Side-chain swaps in a nanobody designed against the DTX4 WWE domain

The target is the WWE domain of the mouse E3 ubiquitin-protein ligase DTX4: NYYDPSSAPGKGVVWEWENDNGSWTPYDMEVGITIQYAYEKQHPWIDLTSIGFSYIIDFSTMGQINRQTQRQRRVRR

The starting nanobody, numbered sequentially along its chain: EVQVVESGGGLVQPGGSLRLSCAASGFTIGSPRAALGWYRQAPGNQHERVAIIFGFGFTSYPDSVKGRFTISRDNAKNTGYLQMNSLKSEDTAVYYCAAEFNGDTYEEYWGQGTQVTVSS

Here is the predicted structure of the unmutated complex.
């Protein structure tokens, strides 16, 4: 599937996190676009607090870290 | 100005231990928006992150060093540490600490590096 390169859905890229049942849940579009931008810039991690979510995405481990609870979940692209 | 300075490198036999220090200035090491990362680079290779501690206290390691390396910090001294145990020859590299900030923009500040050599 090929999408408009100017957006995450247009690029065919969906960022997802692993929920408690072991299934994968897509991020909301705004969050996914933000994650994809940092990934393409090769930043090692991004703090999503700037868009209102208390999470860090660590690309070195492909993990989402809850800043308040420190719970880590797997993330995929 | 944000600066970090590494120290504590040296020559050690396989199975040995070293503790690296990362003295920070120009920022508070426990700041919520900051992280302190340890990276290493062997000749001909790209940088590899071997540990990170975020300002809120979470630590993370790649599988290659997990269980052998421990990152910590002393907020009163504004200094981070990397305890390296059970060292192997493949751990030989220049080790760098980096102050990493991710707010509106991503910023990173690297030290000059300290050599760790694991050799018989």
């Amino acid at each position: 599937n090929y999408y408009d390169p100017s957006s995450a859905p247009g690029k065919g890229v969906v960022w997802e996190w692993e929920n408690d049942n072991g299934s994968w849940t897509p991020y909301d579009m705004e969050v996914g676009i933000t994650i994809q931008y940092a990934y393409e810039k090769q930043h090692p991690w991004i703090d999503l607090t700037s868009i209102g979510f208390s999470y860090i995405i660590d690309f070195s481990t492909m993990g989402q870290i809850n800043r308040q609870t420190q719970r880590q979940r797997r993330v995929r692209r | 100005e944000v600066q970090v300075v590494e120290s504590g490198g040296g020559l050690v036999q396989p199975g040995g231990s070293l503790r690296l220090s990362c003295a920070a200035s120009g920022f508070t090491i426990g700041s919520p928006r900051a992280a302190l990362g340890w990276y290493r680079q062997a000749p001909g290779n790209q940088h590899e992150r071997v540990a990170i501690i975020f300002g809120f206290g979470f630590t993370s390691y790649p599988d290659s060093v997990k269980g052998r390396f421990t990152i910590s910090r002393d907020n009163a001294k504004n200094t981070g540490y990397l305890q390296m145990n059970s060292l192997k020859s493949e751990d030989t590299a220049v080790y760098y600490c980096a102050a990493e900030f991710n707010g509106d923009t991503y910023e990173e500040y690297w030290g000059q590096g300290t050599q760790v050599t694991v050799s018989s």

Nothing here has been measured at the bench; the structures and all effects on binding are computed predictions.

The first candidate combines R33L and A35F in CDR1 with I52P in CDR2, and it ranks far lower than the starting design. Originally the binder's Ala35 rests against target Trp45, which its Arg33 and Ile52 only graze. The variant cannot be placed reliably on the target. A phenyl ring may crowd Trp45, or proline may distort the backbone, but the three swaps cannot be separated.

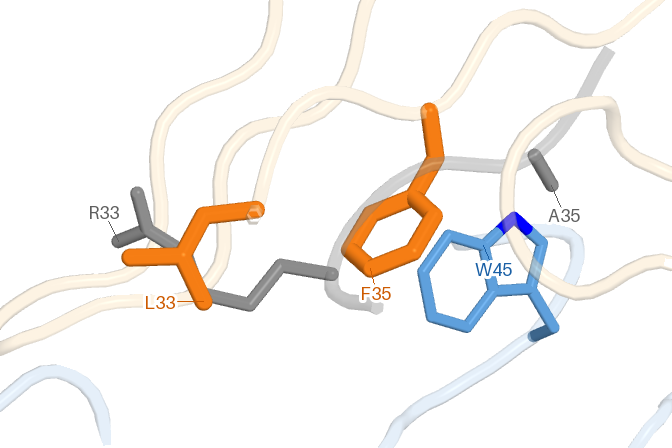
A35F and R33L beside target Trp45, with old side chains in gray, new ones in orange and the target in blue. Dashes in these pictures mark polar contacts in a single prediction; the text goes by what most predictions agree on, which may be fewer bonds.

F58Y, in CDR2, is predicted to be neutral. Tyrosine keeps the ring against target Ile65 and Gln70 and adds a hydrogen bond to Gln72. Meanwhile binder Phe54 loses touch with target Ile65, and binder Asn102 with target Ile46, which may offset the gain. The starting design stays.

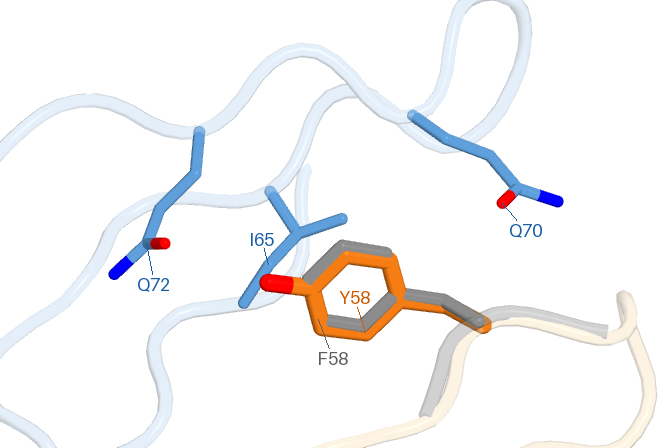
F58Y with target Ile65, Gln70 and Gln72.

The calculation disfavors F54L, also in CDR2. The binder's Phe54 spans a hydrophobic patch formed by target Trp45, Ile56 and Ile65, whereas leucine falls short of Ile65. Binder Glu100 also stops packing against Trp45. A branched aliphatic group probably covers this patch less well than a flat ring.

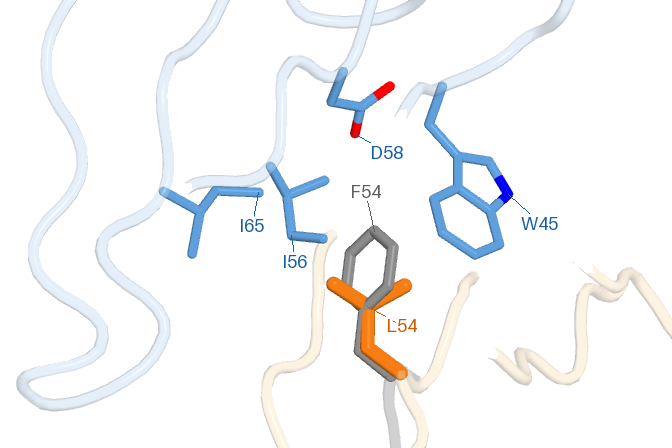
F54L among target Trp45, Ile56, Asp58 and Ile65.

With S31G in CDR1, F58Y in CDR2 and N102E in CDR3, the next candidate ranks level with the start and is not kept. Binder position 31 makes no lasting contact either way, and Tyr58 again bonds to target Gln72. Glu102 gives up asparagine's hydrogen bond to the target's Trp45 backbone and lies against Trp45 and Asp47 instead of Trp45 and Ile46. Gains and losses may be cancelling.

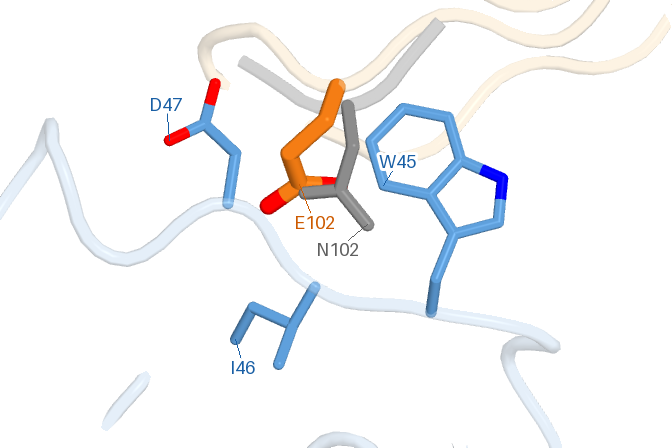
N102E alongside target Trp45, Ile46 and Asp47.

F54R is predicted to destabilize the complex. Arginine still lies along target Trp45 and Ile56 and forms a salt bridge with Asp58, but the Ile65 contact goes, as does the bond from binder Asn102 to the Trp45 backbone. The ion pair apparently does not repay the cost of putting a charge on a largely nonpolar patch.

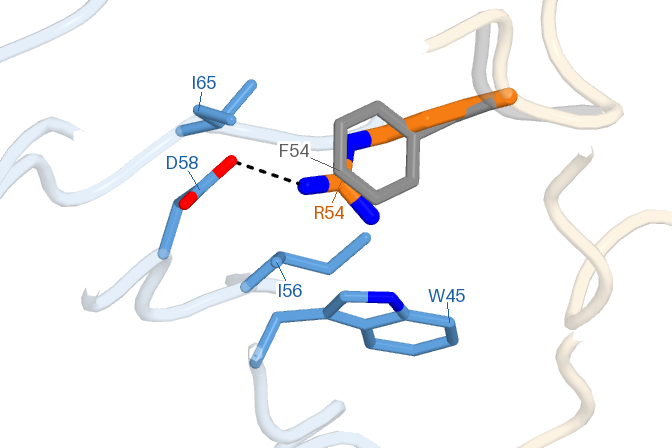
F54R with target Trp45, Ile56, Asp58 and Ile65.

A candidate carrying three CDR2 swaps, F54W, F58Y and S60F, is inferior by the score. Trp54 covers the target's hydrophobic patch and reaches Asp58, Tyr58 bonds to target Gln72, and Phe60 settles against target Thr61, which serine only brushed. These added contacts do not explain the result. Since F58Y alone is neutral, suspicion falls on the two bulkier replacements.

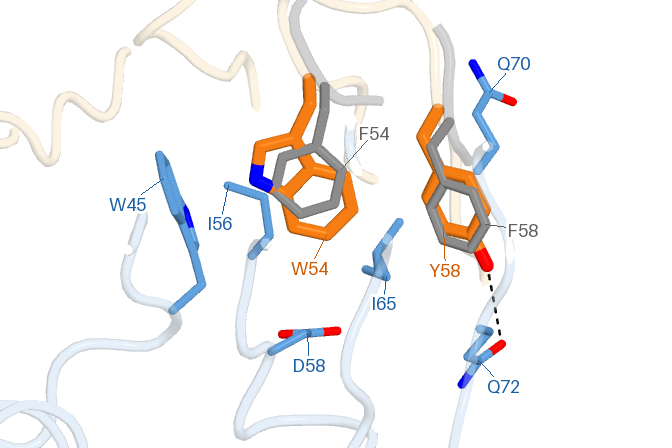
F54W and F58Y facing target Trp45, Ile56, Asp58, Ile65, Gln70 and Gln72.

Together, R33L, I52N and F58R are strongly disfavored by the calculation. No dependable bound arrangement emerges, so there are no new contacts to inspect. The swaps remove the ring that lay on target Ile65 and Gln70 and make two hydrophobic CDR2 positions polar, and either change could contribute.

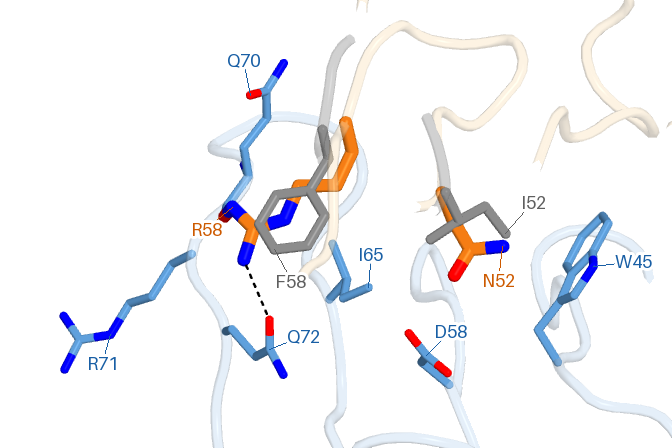
F58R and I52N near target Trp45, Asp58, Ile65, Gln70 and Gln72.

Y106F, in CDR3, is predicted to be beneficial. The tyrosine sits against target His43 and Pro44; phenylalanine keeps both and also reaches Trp45. Nearby, binder Asn102 moves its hydrogen bond from the backbone of target Trp45 to that of Asp47. Losing the hydroxyl plausibly lets the ring settle closer to the indole. This becomes the best design so far.

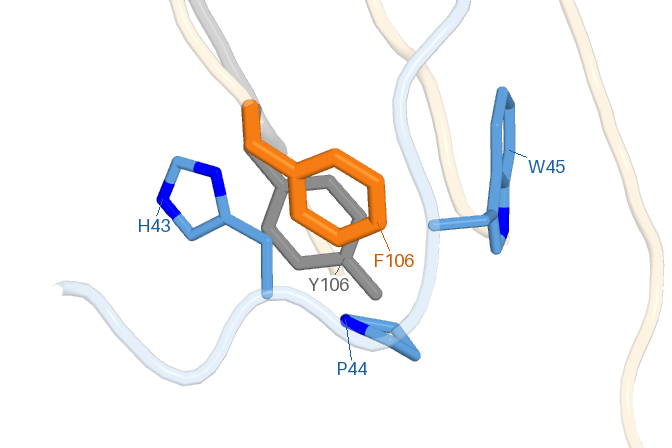
Y106F against target His43, Pro44 and Trp45.

Adding S31G and A34V in CDR1 along with F58Y gives a candidate that ranks higher again. Gly31 makes no persistent contact, Val34 just brushes target Trp45, and Tyr58 bonds to target Gln72, while binder Phe54 slips off Ile65. The binder's Arg33 gains hydrogen bonds to target Thr49 and the Asp47 backbone. The CDR1 swaps may reshape the loop to present that arginine, although no single swap can take the credit. All three are carried forward with Y106F.

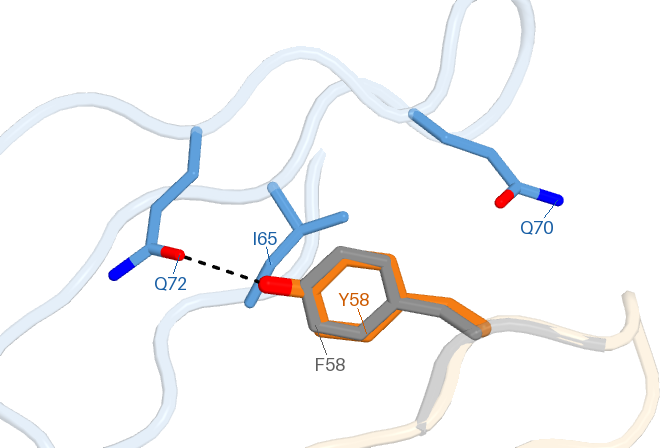
F58Y beside target Ile65, Gln70 and Gln72.

R33H in CDR1 with I52Y and F56Q in CDR2 is predicted to be highly deleterious. In the best design so far, Arg33 forms a salt bridge with target Asp47 besides its hydrogen bonds, and Phe56 nestles among target Ile56, Ile65, Arg67 and Gln70. The variant has no trustworthy placement, perhaps because it loses both anchors while enlarging position 52.

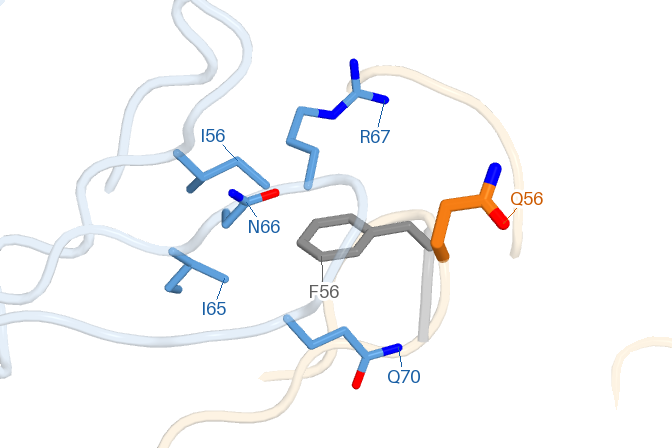
F56Q among target Ile56, Ile65, Asn66, Arg67 and Gln70.

N102E, now on its own, ranks lower than the best design so far. Glutamate still touches target Trp45, Ile46 and Asp47, but the hydrogen bonds to the Asp47 backbone from binder positions 102 and 33 both disappear. A carboxylate lacks the amide's donor and brings negative charge beside Asp47. The earlier neutral candidate containing this swap had other changes too, and its parent had neither bond to lose.

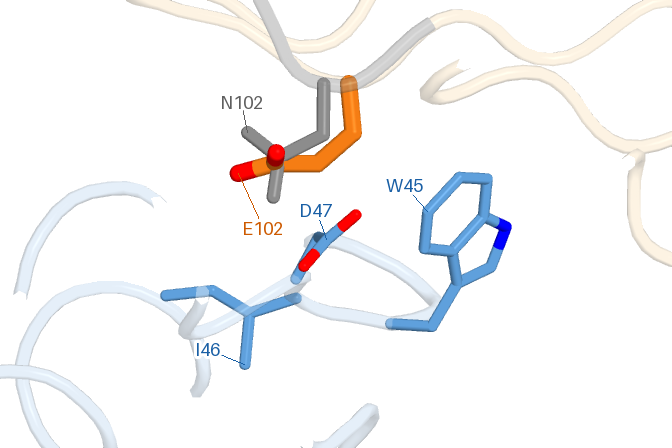
N102E next to target Trp45, Ile46 and Asp47.

By the score, E108F in CDR3 is inferior. The ring makes fuller contact with target Pro44 than glutamate does, yet binder Arg33 loses its salt bridge and hydrogen bonds to target Asp47 and Thr49. Extra packing at the edge seems a poor trade for that network.

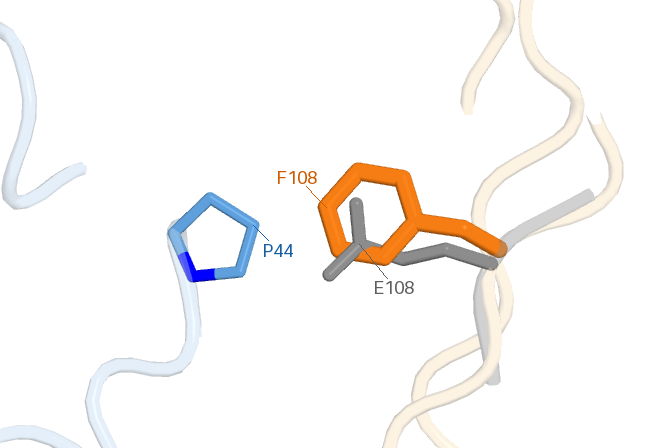
E108F beside target Pro44.

R33W is disfavored by the calculation. The indole lies against target Asp47 and Thr49 but reproduces none of arginine's polar interactions, and a restored backbone hydrogen bond from binder Pro32 to target Arg67 does not make up the difference. This acidic, polar spot appears to need charge and donors more than bulk.

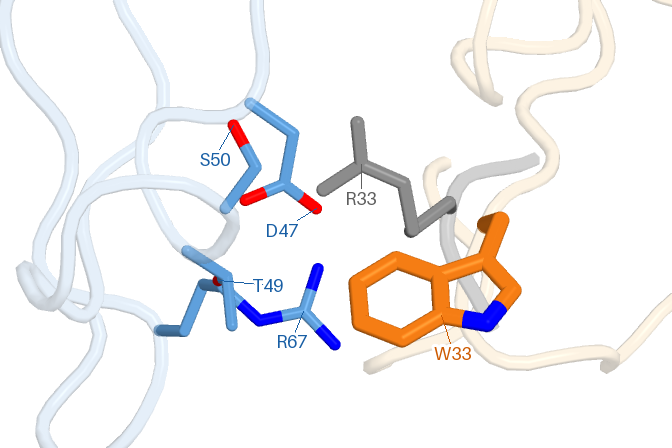
R33W with target Asp47, Thr49, Ser50 and Arg67.

I52N alone is predicted to destabilize the complex severely. Both side chains only skim target Trp45 and Asp58, so direct contact explains little. Elsewhere, binder Arg33 loses its hold on target Asp47, while new hydrogen bonds link binder Arg49 to target Ser60 and binder Ser60 to target Asp58. Isoleucine may be a hydrophobic support for the binding loops, which would fit the poor showing of both earlier candidates that replaced it.

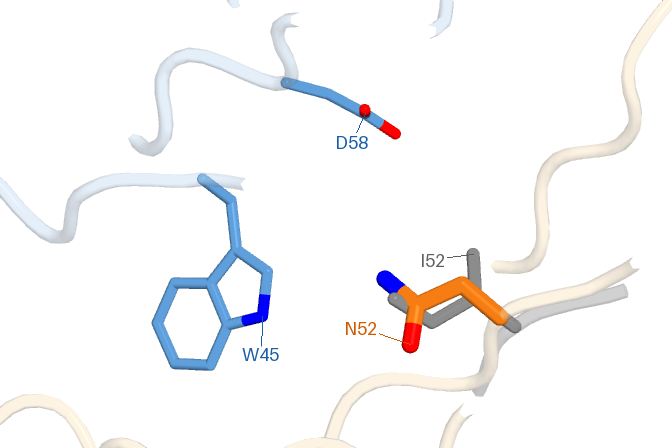
I52N near target Trp45 and Asp58.

Y58L ranks far lower. Leucine still meets target Ile65 and Gln70 but cannot bond to Gln72, and binder Arg33 loses its polar links to target Asp47 and Thr49. Because phenylalanine and tyrosine were interchangeable in the starting design, the missing ring is a likelier cause than the missing hydroxyl.

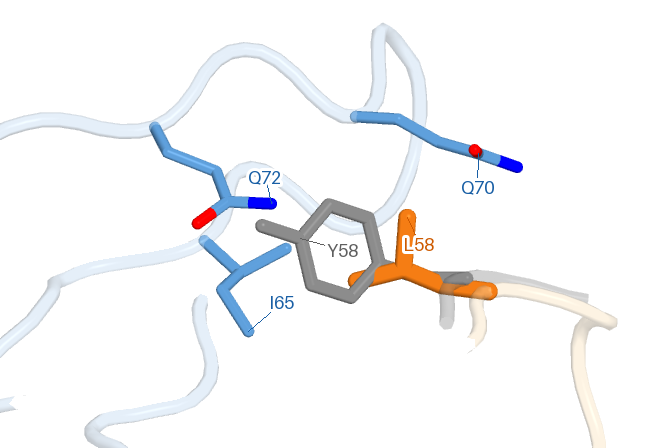
Y58L facing target Ile65, Gln70 and Gln72.

The calculation is indifferent to F54Y. The ring stays on target Trp45 and Ile56 and gains a hydrogen bond to Asp58, while binder Arg33 loses its hydrogen bonds to target Thr49 and the Asp47 backbone. The exchange seems even, consistent with a six-membered aromatic ring being what matters here. Phe54 is retained.

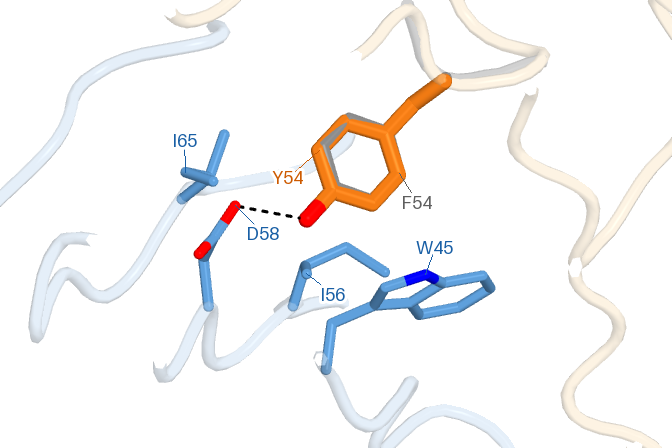
F54Y among target Trp45, Ile56, Asp58 and Ile65.

Taken alone, R33L is predicted to be deleterious. Leucine touches target Asp47 but offers no salt bridge or hydrogen bond, and no other contact changes. As with tryptophan, the likely cost is the loss of the guanidinium group.

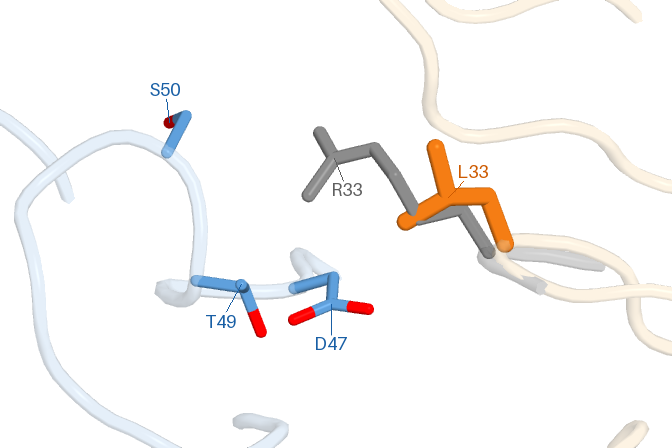
R33L beside target Asp47, Thr49 and Ser50.

F101I, in CDR3, is superior by the score and is kept. The phenylalanine only grazes target Trp45, and isoleucine has no lasting contact with the target. Binder Phe54 regains target Ile65, while binder Asn102 loses target Ile46. The benefit may come indirectly through loop packing, but the contacts do not settle it.

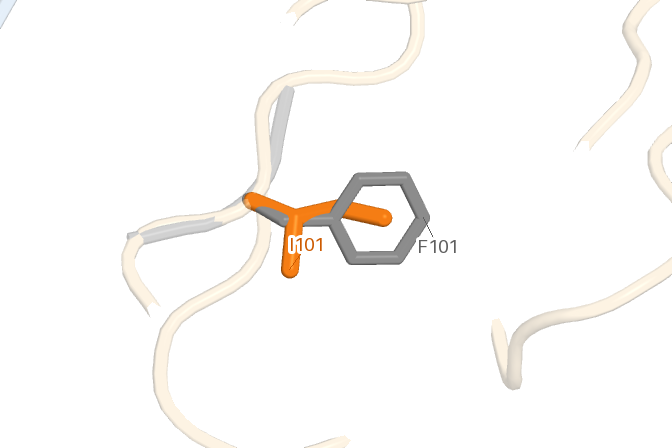
F101I, with no target residue near enough to be drawn.

That candidate is the best overall. It carries S31G, A34V, F58Y, F101I and Y106F, ranks far higher than the start, and has a confidently predicted interface.

Its sequence is: EVQVVESGGGLVQPGGSLRLSCAASGFTIGGPRVALGWYRQAPGNQHERVAIIFGFGYTSYPDSVKGRFTISRDNAKNTGYLQMNSLKSEDTAVYYCAAEINGDTFEEYWGQGTQVTVSS

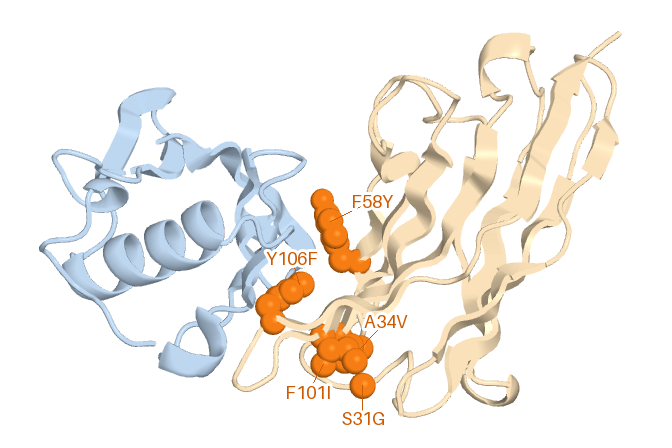
The whole final complex, with the target in pale blue, the binder in pale orange and side chains that differ from the start as orange spheres.

The predictions favor a binder that covers the target's Trp45, Ile56 and Ile65 with aromatic rings from CDR2: phenylalanine or tyrosine at binder positions 54 and 58, alongside Phe56, which also meets target Arg67 and Gln70 but was never changed alone. In CDR3 they prefer phenylalanine to tyrosine at 106, against target His43, Pro44 and Trp45. Around this core they favor polar partners for target Asp47, with binder Arg33 pairing with its charge and reaching Thr49, and binder Asn102 bonding to its backbone. Binder Ala35 and Glu100 on target Trp45, and the salt bridge from framework Arg49 to target Asp58, are present in both the starting and final designs, though their individual worth is untested.

Positions with little direct contact matter too, and the predictions favor isoleucine at both 52 and 101 of the binder. They argue against leucine at 54 or 58, arginine at 54, a hydrophobic replacement for Arg33, glutamate at 102, phenylalanine at 108 and asparagine at 52. An added contact is generally not favored when it costs an aromatic ring in the core or the polar network around target Asp47.